The starting design is a nanobody modelled against a KfrA N-terminal DNA-binding domain-containing protein from Psychrobacter, of which the sequence shown may be one domain. Nothing here is tested at the bench: structures and binding effects alike are model predictions.

Target: MLSIEAKSKVKERVVSKAEIRFLEAFERLKSNKPEIVPKGTPVSQNNVAKETGVNPSALRSSRYPELTQKIQKWIEDHKEDVVQKSSRQMMLAQKSKNRDLREQIISLKEQRDKSLSMLVETQSEVIRLTLENQRLKSQIPVVNATRLK

Starting design: QVQLQESGGGLVQAGGSLRLSCAASGHTSSIKTVGWFRQAPGKEREFVGAIIPGYRLISYADSVKDRFTISRDNAKNTVYLEMNNLKPEDTAVYYCAAKLSLARPFYDPGGYDYWGQGTQVTVSS

The predicted pose of the binder on its target:
């Protein structure tokens, strides 16, 4: 009787900073925005603990029964989505990486082509100036300073 | 979209008590965490405690956990900070803040989206 009345009078449970950090990690994994584990890491009790950056064994049902139960319920409610999303997320990450590499190749080819075009234009201008310099030099009389007397 | 207004600050003798209120208005259903912070002159803003209503959880800074109590009244969209056995080192401007995401650390003021203007608490020796 006392425990029932205590629960009805105290709606909020006071918890350690560690429990809330696990909760925040759980939320980051659900939205696939982790800060410590790789992007695409599936939601699991072990991975929530890893995402806190502290002792991963600290998140266990004996110590955090309410939180671990919420994690397991979320996993069960999204079982096919979590498995499919994890596999799909890995595939999408690889496809995104491949697309980024292809775009980089295209950009580098464009830079190469621009540089080659500029080189050709510069070489042509050097040739033109060299020929004009030779033409102008042939119009200048040669003066032999030792013959002046 | 969310407005927060603190009240209840003032001058109190050491050993005394005060209750601060943080009234929220606007899109209050989007609030995931309400936190209390304090800032003494020349110091950085310090975490005091927080409530996460959706999970029914409360956590306190170690320095205040036996003296301060956070509670809420959902009908009034108000969170309270009851401060007991106040000490001169509790003197600060107290802020409430609202966080719209559970993805960022609850004790980091940089993770909070909306802030009240603050209320001064002064504890005389």

Numbering is sequential along each chain and follows no antibody scheme. CDR2 runs alongside a target loop, with binder Arg56 and Ile58 hydrogen-bonding backbone to backbone with target Arg13 and Val15. Framework Arg72 forms a salt bridge to target Glu12. On the adjoining helical surface, binder Tyr55 lies against target Leu23 and Lys70 and hydrogen-bonds to Glu27. From CDR3, Leu102 meets target Glu27, and Phe106 covers target Lys17, Ile20 and Glu24.

Gly54→Ser with Ser59→Ile is predicted to boost binding. Ser59 hydrogen-bonds to the backbone of target Val15, whereas Ile59 rests on target Lys17 and Ile20. Ser54 only grazes target Lys70. Covering the nonpolar Ile20 plausibly outweighs the lost bond, though the two mutations are not tested apart. Both are carried forward.

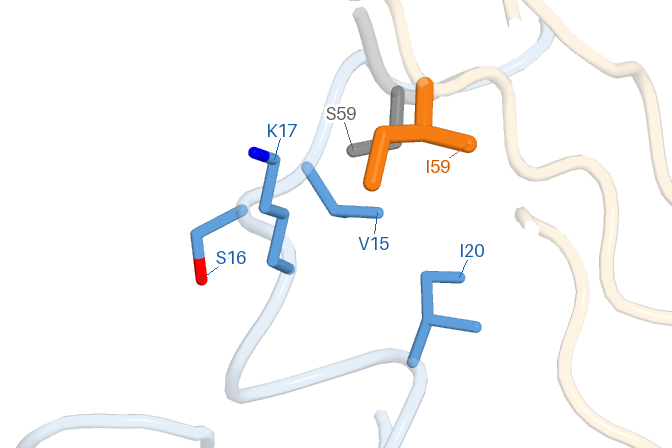
Ser59→Ile near target Val15, Lys17 and Ile20, with the old side chain gray, the new one orange and target residues blue. In every panel, a dashed line is a polar contact in that particular model; the discussion ignores those that don't recur across predictions.

Leu102→Phe with Pro105→Leu makes the modelled interaction stronger. Phe102 keeps leucine's contacts with target Leu23 and Glu27, adds Glu24 and hydrogen-bonds through its backbone to Arg28, a bond that binder Ala103 gives up. Leu105, like the proline, is peripheral, but binder Arg104 gains a backbone bond to target Glu35. The benefit could come from the larger ring or from a loop freed of proline. This mutant becomes the running best.

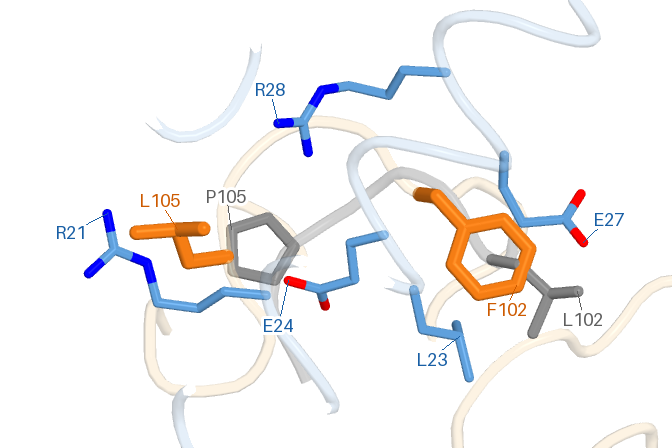
Leu102→Phe and Pro105→Leu beside target Leu23, Glu24, Glu27 and Arg28.

With Arg56→Gly and Ala103→Tyr, predicted binding is much weaker. Gly56 keeps the backbone bond to target Arg13 but loses arginine's contacts with Val10 and Glu12, and binder Ile51 also leaves Glu12. Tyr103 makes closer contact with target Glu35 than alanine does. The loss suggests that this loop needs side-chain cover as well as backbone pairing. Neither mutation is kept.

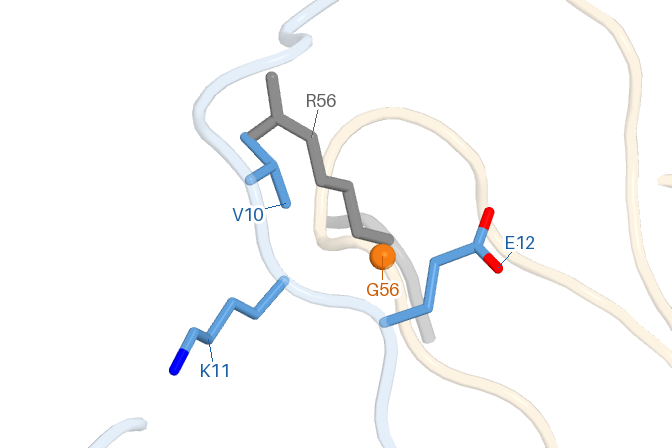
Arg56→Gly near target Val10, Lys11 and Glu12.

Tyr55→Ile with Lys99→Ser is predicted to bind far worse, and the model cannot place the mutant reliably. In the running best, Tyr55 spans target Leu23, Glu27 and Lys70, while Lys99 only brushes target Glu24. Isoleucine has neither the ring's reach nor a hydroxyl for Glu27, making it the likelier cause.

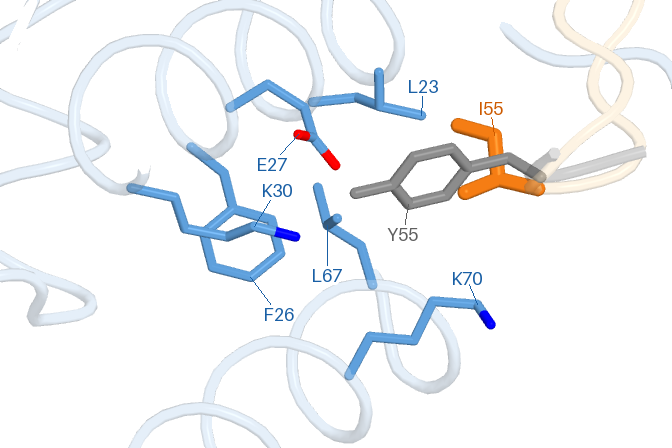
Tyr55→Ile, overlaid on the earlier pose, among target Leu23, Phe26, Glu27 and Lys70.

Phe102→Leu with Phe106→Tyr is predicted to diminish binding greatly. Leu102 retains only target Glu27. Tyr106 keeps target Ile20 and the backbone bond to Glu24, but no longer rests on Lys17 or Glu24. Binder Ile52 and Leu57 also slip off Ile20. The added hydroxyl may sit poorly by this nonpolar patch, although the pair leaves the blame unresolved.

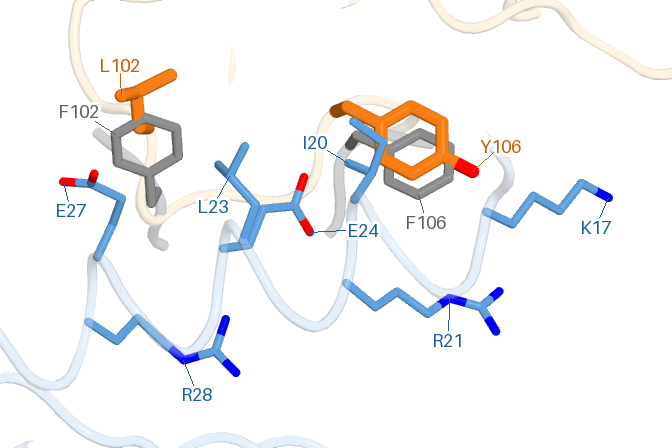
Phe102→Leu and Phe106→Tyr along target Lys17, Ile20, Leu23, Glu24 and Glu27.

The mutant carrying Phe102→His and Phe106→Asn is far inferior by the score and has no dependable binding geometry. The phenylalanines it replaces cover target Leu23 and Ile20, respectively, and polar side chains are probably poor partners for those hydrocarbon surfaces.

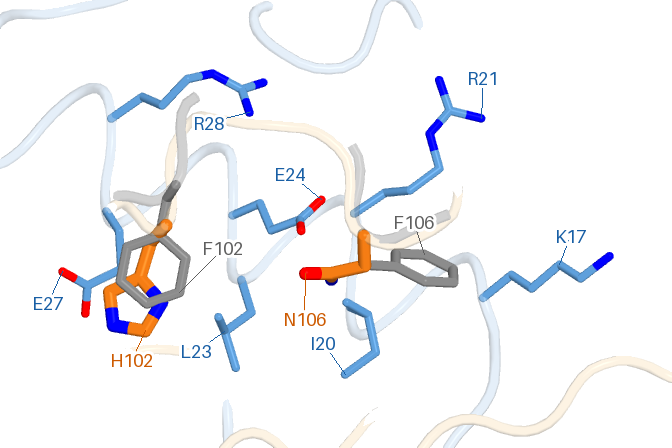
Phe102→His and Phe106→Asn, superimposed on the earlier pose, near target Ile20, Leu23, Glu24 and Glu27.

For Tyr55→Phe with Leu57→Tyr, the modelled interaction gets much weaker. Phe55 keeps the tyrosine's neighbors and adds target Phe26, but cannot hydrogen-bond to Glu27. Tyr57 keeps target Val15 and Ile20, leaves Arg13, reaches Leu23 and bonds to Glu19. The new contacts evidently do not compensate, perhaps because Glu27 loses its partner or the larger residue at 57 crowds the site.

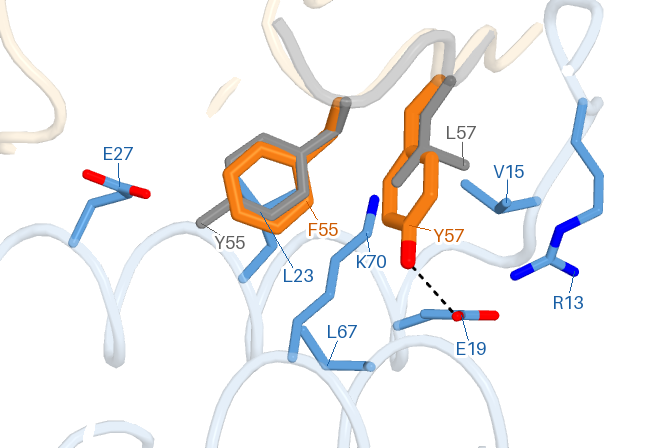
Tyr55→Phe and Leu57→Tyr with target Arg13, Val15, Glu19, Leu23 and Glu27.

Ala103→Gly with Pro109→Ala is predicted to bind much worse. Position 103 only skims target Arg28 and Glu35 in either form, and position 109 makes no lasting contact. Binder Phe106 loses its backbone bond to target Glu24, while binder Lys99 and Arg104 gain salt bridges. The contacts hardly explain so large a drop, but both mutations could loosen CDR3.

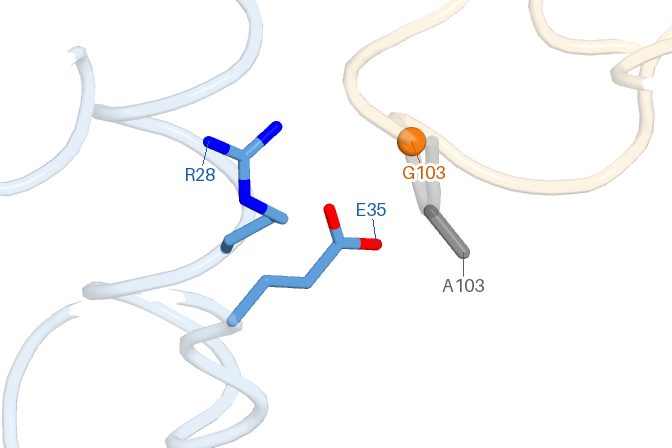
Ala103→Gly near target Arg28 and Glu35.

Predicted binding is far weaker with Tyr55→Met and Phe102→Leu, and the placement becomes uncertain. Both original rings lie against target Leu23 and Glu27. Methionine is hydrophobic but flexible, and it cannot reproduce the tyrosine's hydrogen bond, which may account for part of the loss.

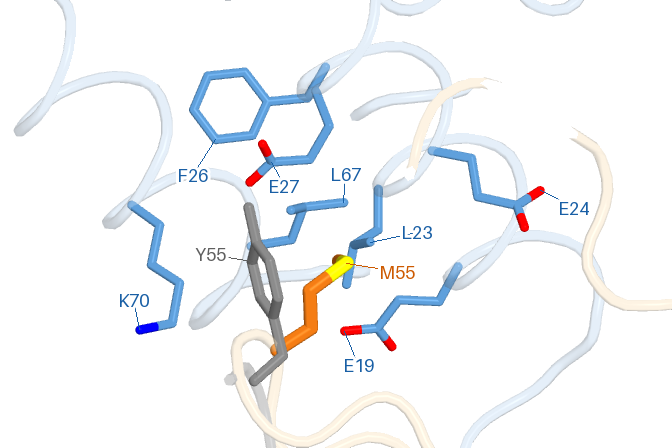
Tyr55→Met, laid onto the earlier pose, near target Leu23, Phe26, Glu27 and Lys70.

Ile58→Arg with Phe102→Asp is predicted to diminish binding sharply, leaving no trustworthy model of the complex. Ile58 lies against target Glu12 and Val14 at the center of the backbone pairing. Arginine would bring charge to that valine, and Asp102 would face the acidic target Glu24 and Glu27. Either could be disruptive.

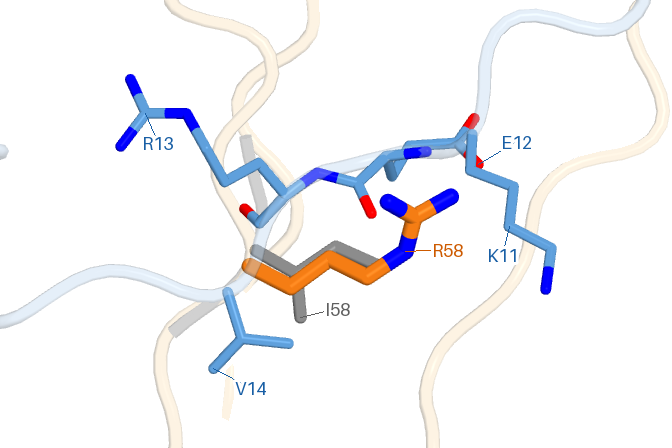
Ile58→Arg, overlaid on the earlier pose, along target Lys11, Glu12, Arg13 and Val14.

Leu57→Arg with Ala103→Arg is much inferior by the score. Arg57 forms salt bridges to target Glu19 and Glu66, but it gives up leucine's contact with Ile20 and sits close to the like-charged Arg13. Arg103 stays marginal, and binder Phe102 loses target Leu23. Repulsion and lost nonpolar contact may outweigh the new ion pairs.

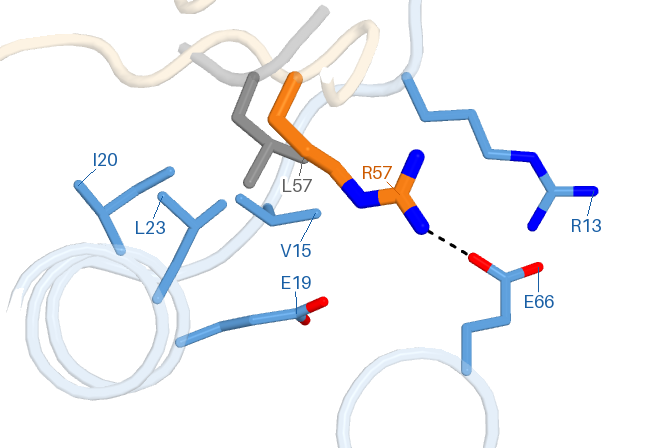
Leu57→Arg among target Arg13, Val15, Glu19, Ile20 and Glu66.

With Ile51→Leu and Tyr55→Asn, the modelled interaction gets far weaker and no convincing arrangement emerges. The change at binder position 51, which contacts target Glu12, is conservative. Asparagine can hydrogen-bond, but is probably too short and polar to span target Leu23, Glu27 and Lys70 as tyrosine does.

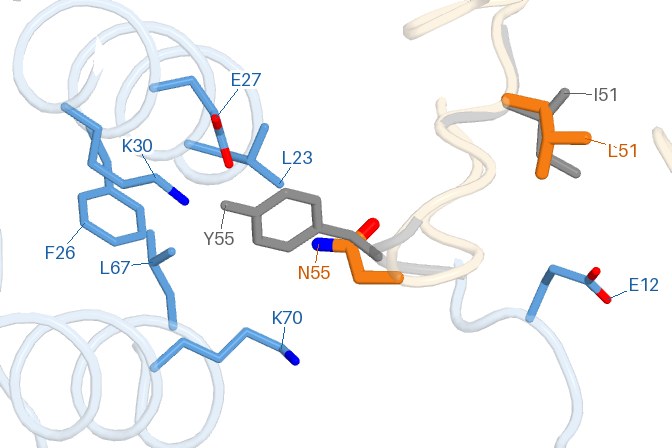
Ile51→Leu and Tyr55→Asn, superimposed on the earlier pose, with target Glu12, Leu23, Glu27 and Lys70.

Ile59→Leu with Phe102→Tyr is predicted to bind far worse, with the nanobody's position unresolved. In the running best, Ile59 fits against target Ser16, Lys17 and Ile20, and Phe102 against target Leu23, Glu24 and Glu27. Altered branching or an extra hydroxyl might spoil these fits, but no reliable contacts are available to decide.

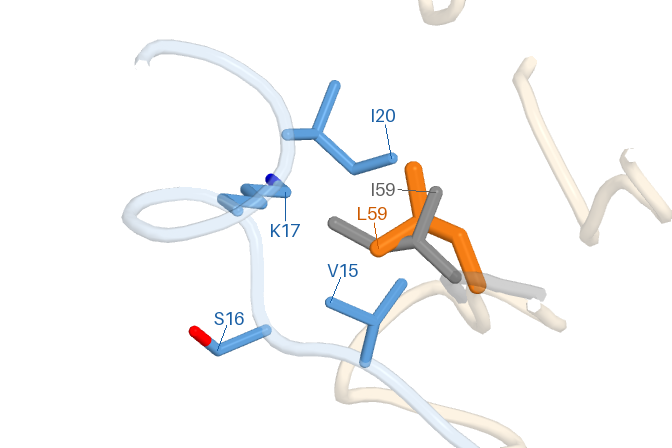
Ile59→Leu near target Val15, Ser16, Lys17 and Ile20.

Combining Arg56→Gly, Phe102→Leu and Gly111→Asn makes predicted binding much weaker and the docking uncertain. The mutant strips away the side chain that covers target Val10 and Glu12 and shrinks the one beside target Leu23. Gly111 has no regular target partner, so any effect there is probably indirect.

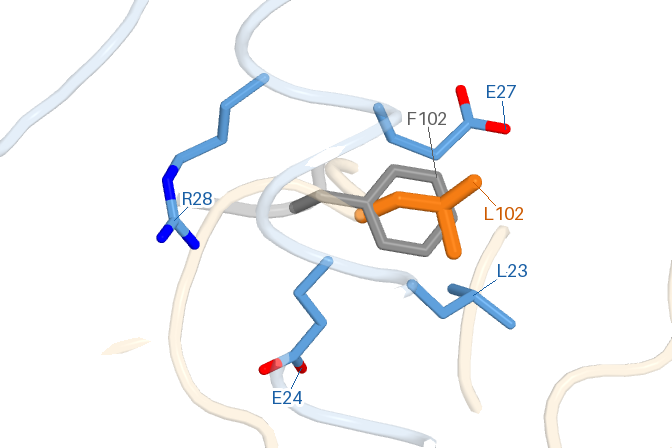
Phe102→Leu, laid onto the earlier pose, beside target Leu23, Glu24, Glu27 and Arg28.

Pro53→Leu, Phe102→Leu and Phe106→Ile together are predicted to boost binding. Position 53 has no persistent contact before or after. Leu102 keeps only target Glu27, and Ile106 only the backbone bond to target Glu24. Elsewhere, binder Tyr55 gains target Phe26, binder Ala103 recovers its backbone bond to target Arg28, and binder Arg104 exchanges its backbone bond to target Glu35 for a salt bridge.

The mutated residues themselves lose contacts, so the gain may come from the loops settling differently. Leu102 also appears in the much weaker Tyr106 mutant, which points to position 53, position 106 or both as the difference. All three mutations enter the running best.

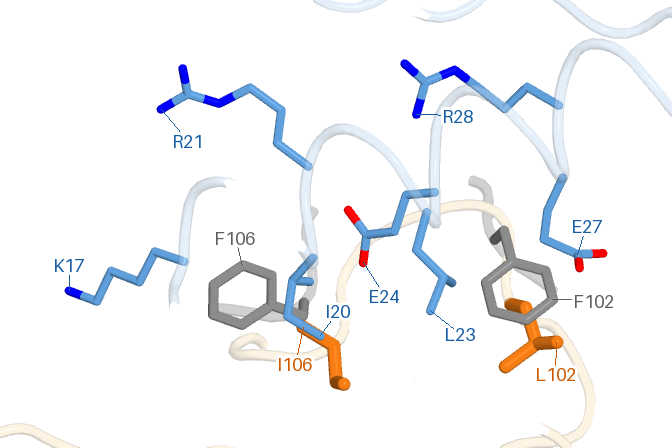
Phe102→Leu and Phe106→Ile along target Ile20, Leu23, Glu24, Glu27 and Arg28.

Arg56→Glu with Ile58→Leu is predicted to bind worse. The backbone pairing survives, and Leu58 keeps isoleucine's contacts with target Glu12 and Val14. Glu56 loses target Val10 and places a negative charge by Glu12, a plausible reason for the decline. The running best stands.

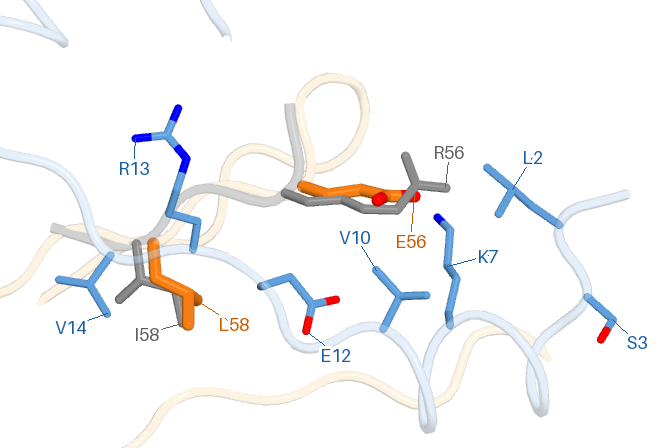
Arg56→Glu and Ile58→Leu near target Val10, Glu12, Arg13 and Val14.

The best design overall carries Pro53→Leu, Gly54→Ser, Ser59→Ile, Pro105→Leu and Phe106→Ile, with position 102 back at its original leucine. It is predicted to bind far better than the start, and its interface is modelled with confidence.

Final design: QVQLQESGGGLVQAGGSLRLSCAASGHTSSIKTVGWFRQAPGKEREFVGAIILSYRLIIYADSVKDRFTISRDNAKNTVYLEMNNLKPEDTAVYYCAAKLSLARLIYDPGGYDYWGQGTQVTVSS

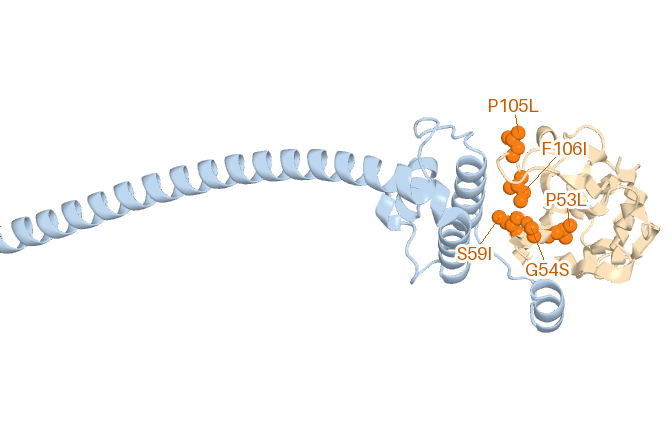
The final complex, with the target pale blue, the binder pale orange and side chains that differ from the start as orange spheres.

The predictions favor a binder that grips both the target loop and the adjoining helical surface, although every mutant combines changes and single-position preferences remain inferences. Along the loop, they favor backbone pairing through binder positions 56 and 58, Arg56 and Arg72 by target Glu12, and aliphatic Leu57 and Ile58 against target Val15 and Val14. On the helical surface, they favor Ile59 over target Ile20 and Tyr55, whose ring covers target Leu23, Phe26 and Lys70 while its hydroxyl engages Glu27.

In CDR3, the models prefer nonpolar residues at 102 and 106, with the best size depending on the surrounding loops. They also favor Ala103 for its backbone bond to target Arg28, and Arg104 opposite target Glu35. They disfavor replacing Tyr55, glycine or acid at 56, bulky or charged residues at 57, and polar residues at 102 or 106. Added contacts or salt bridges alone do not ensure stronger predicted binding.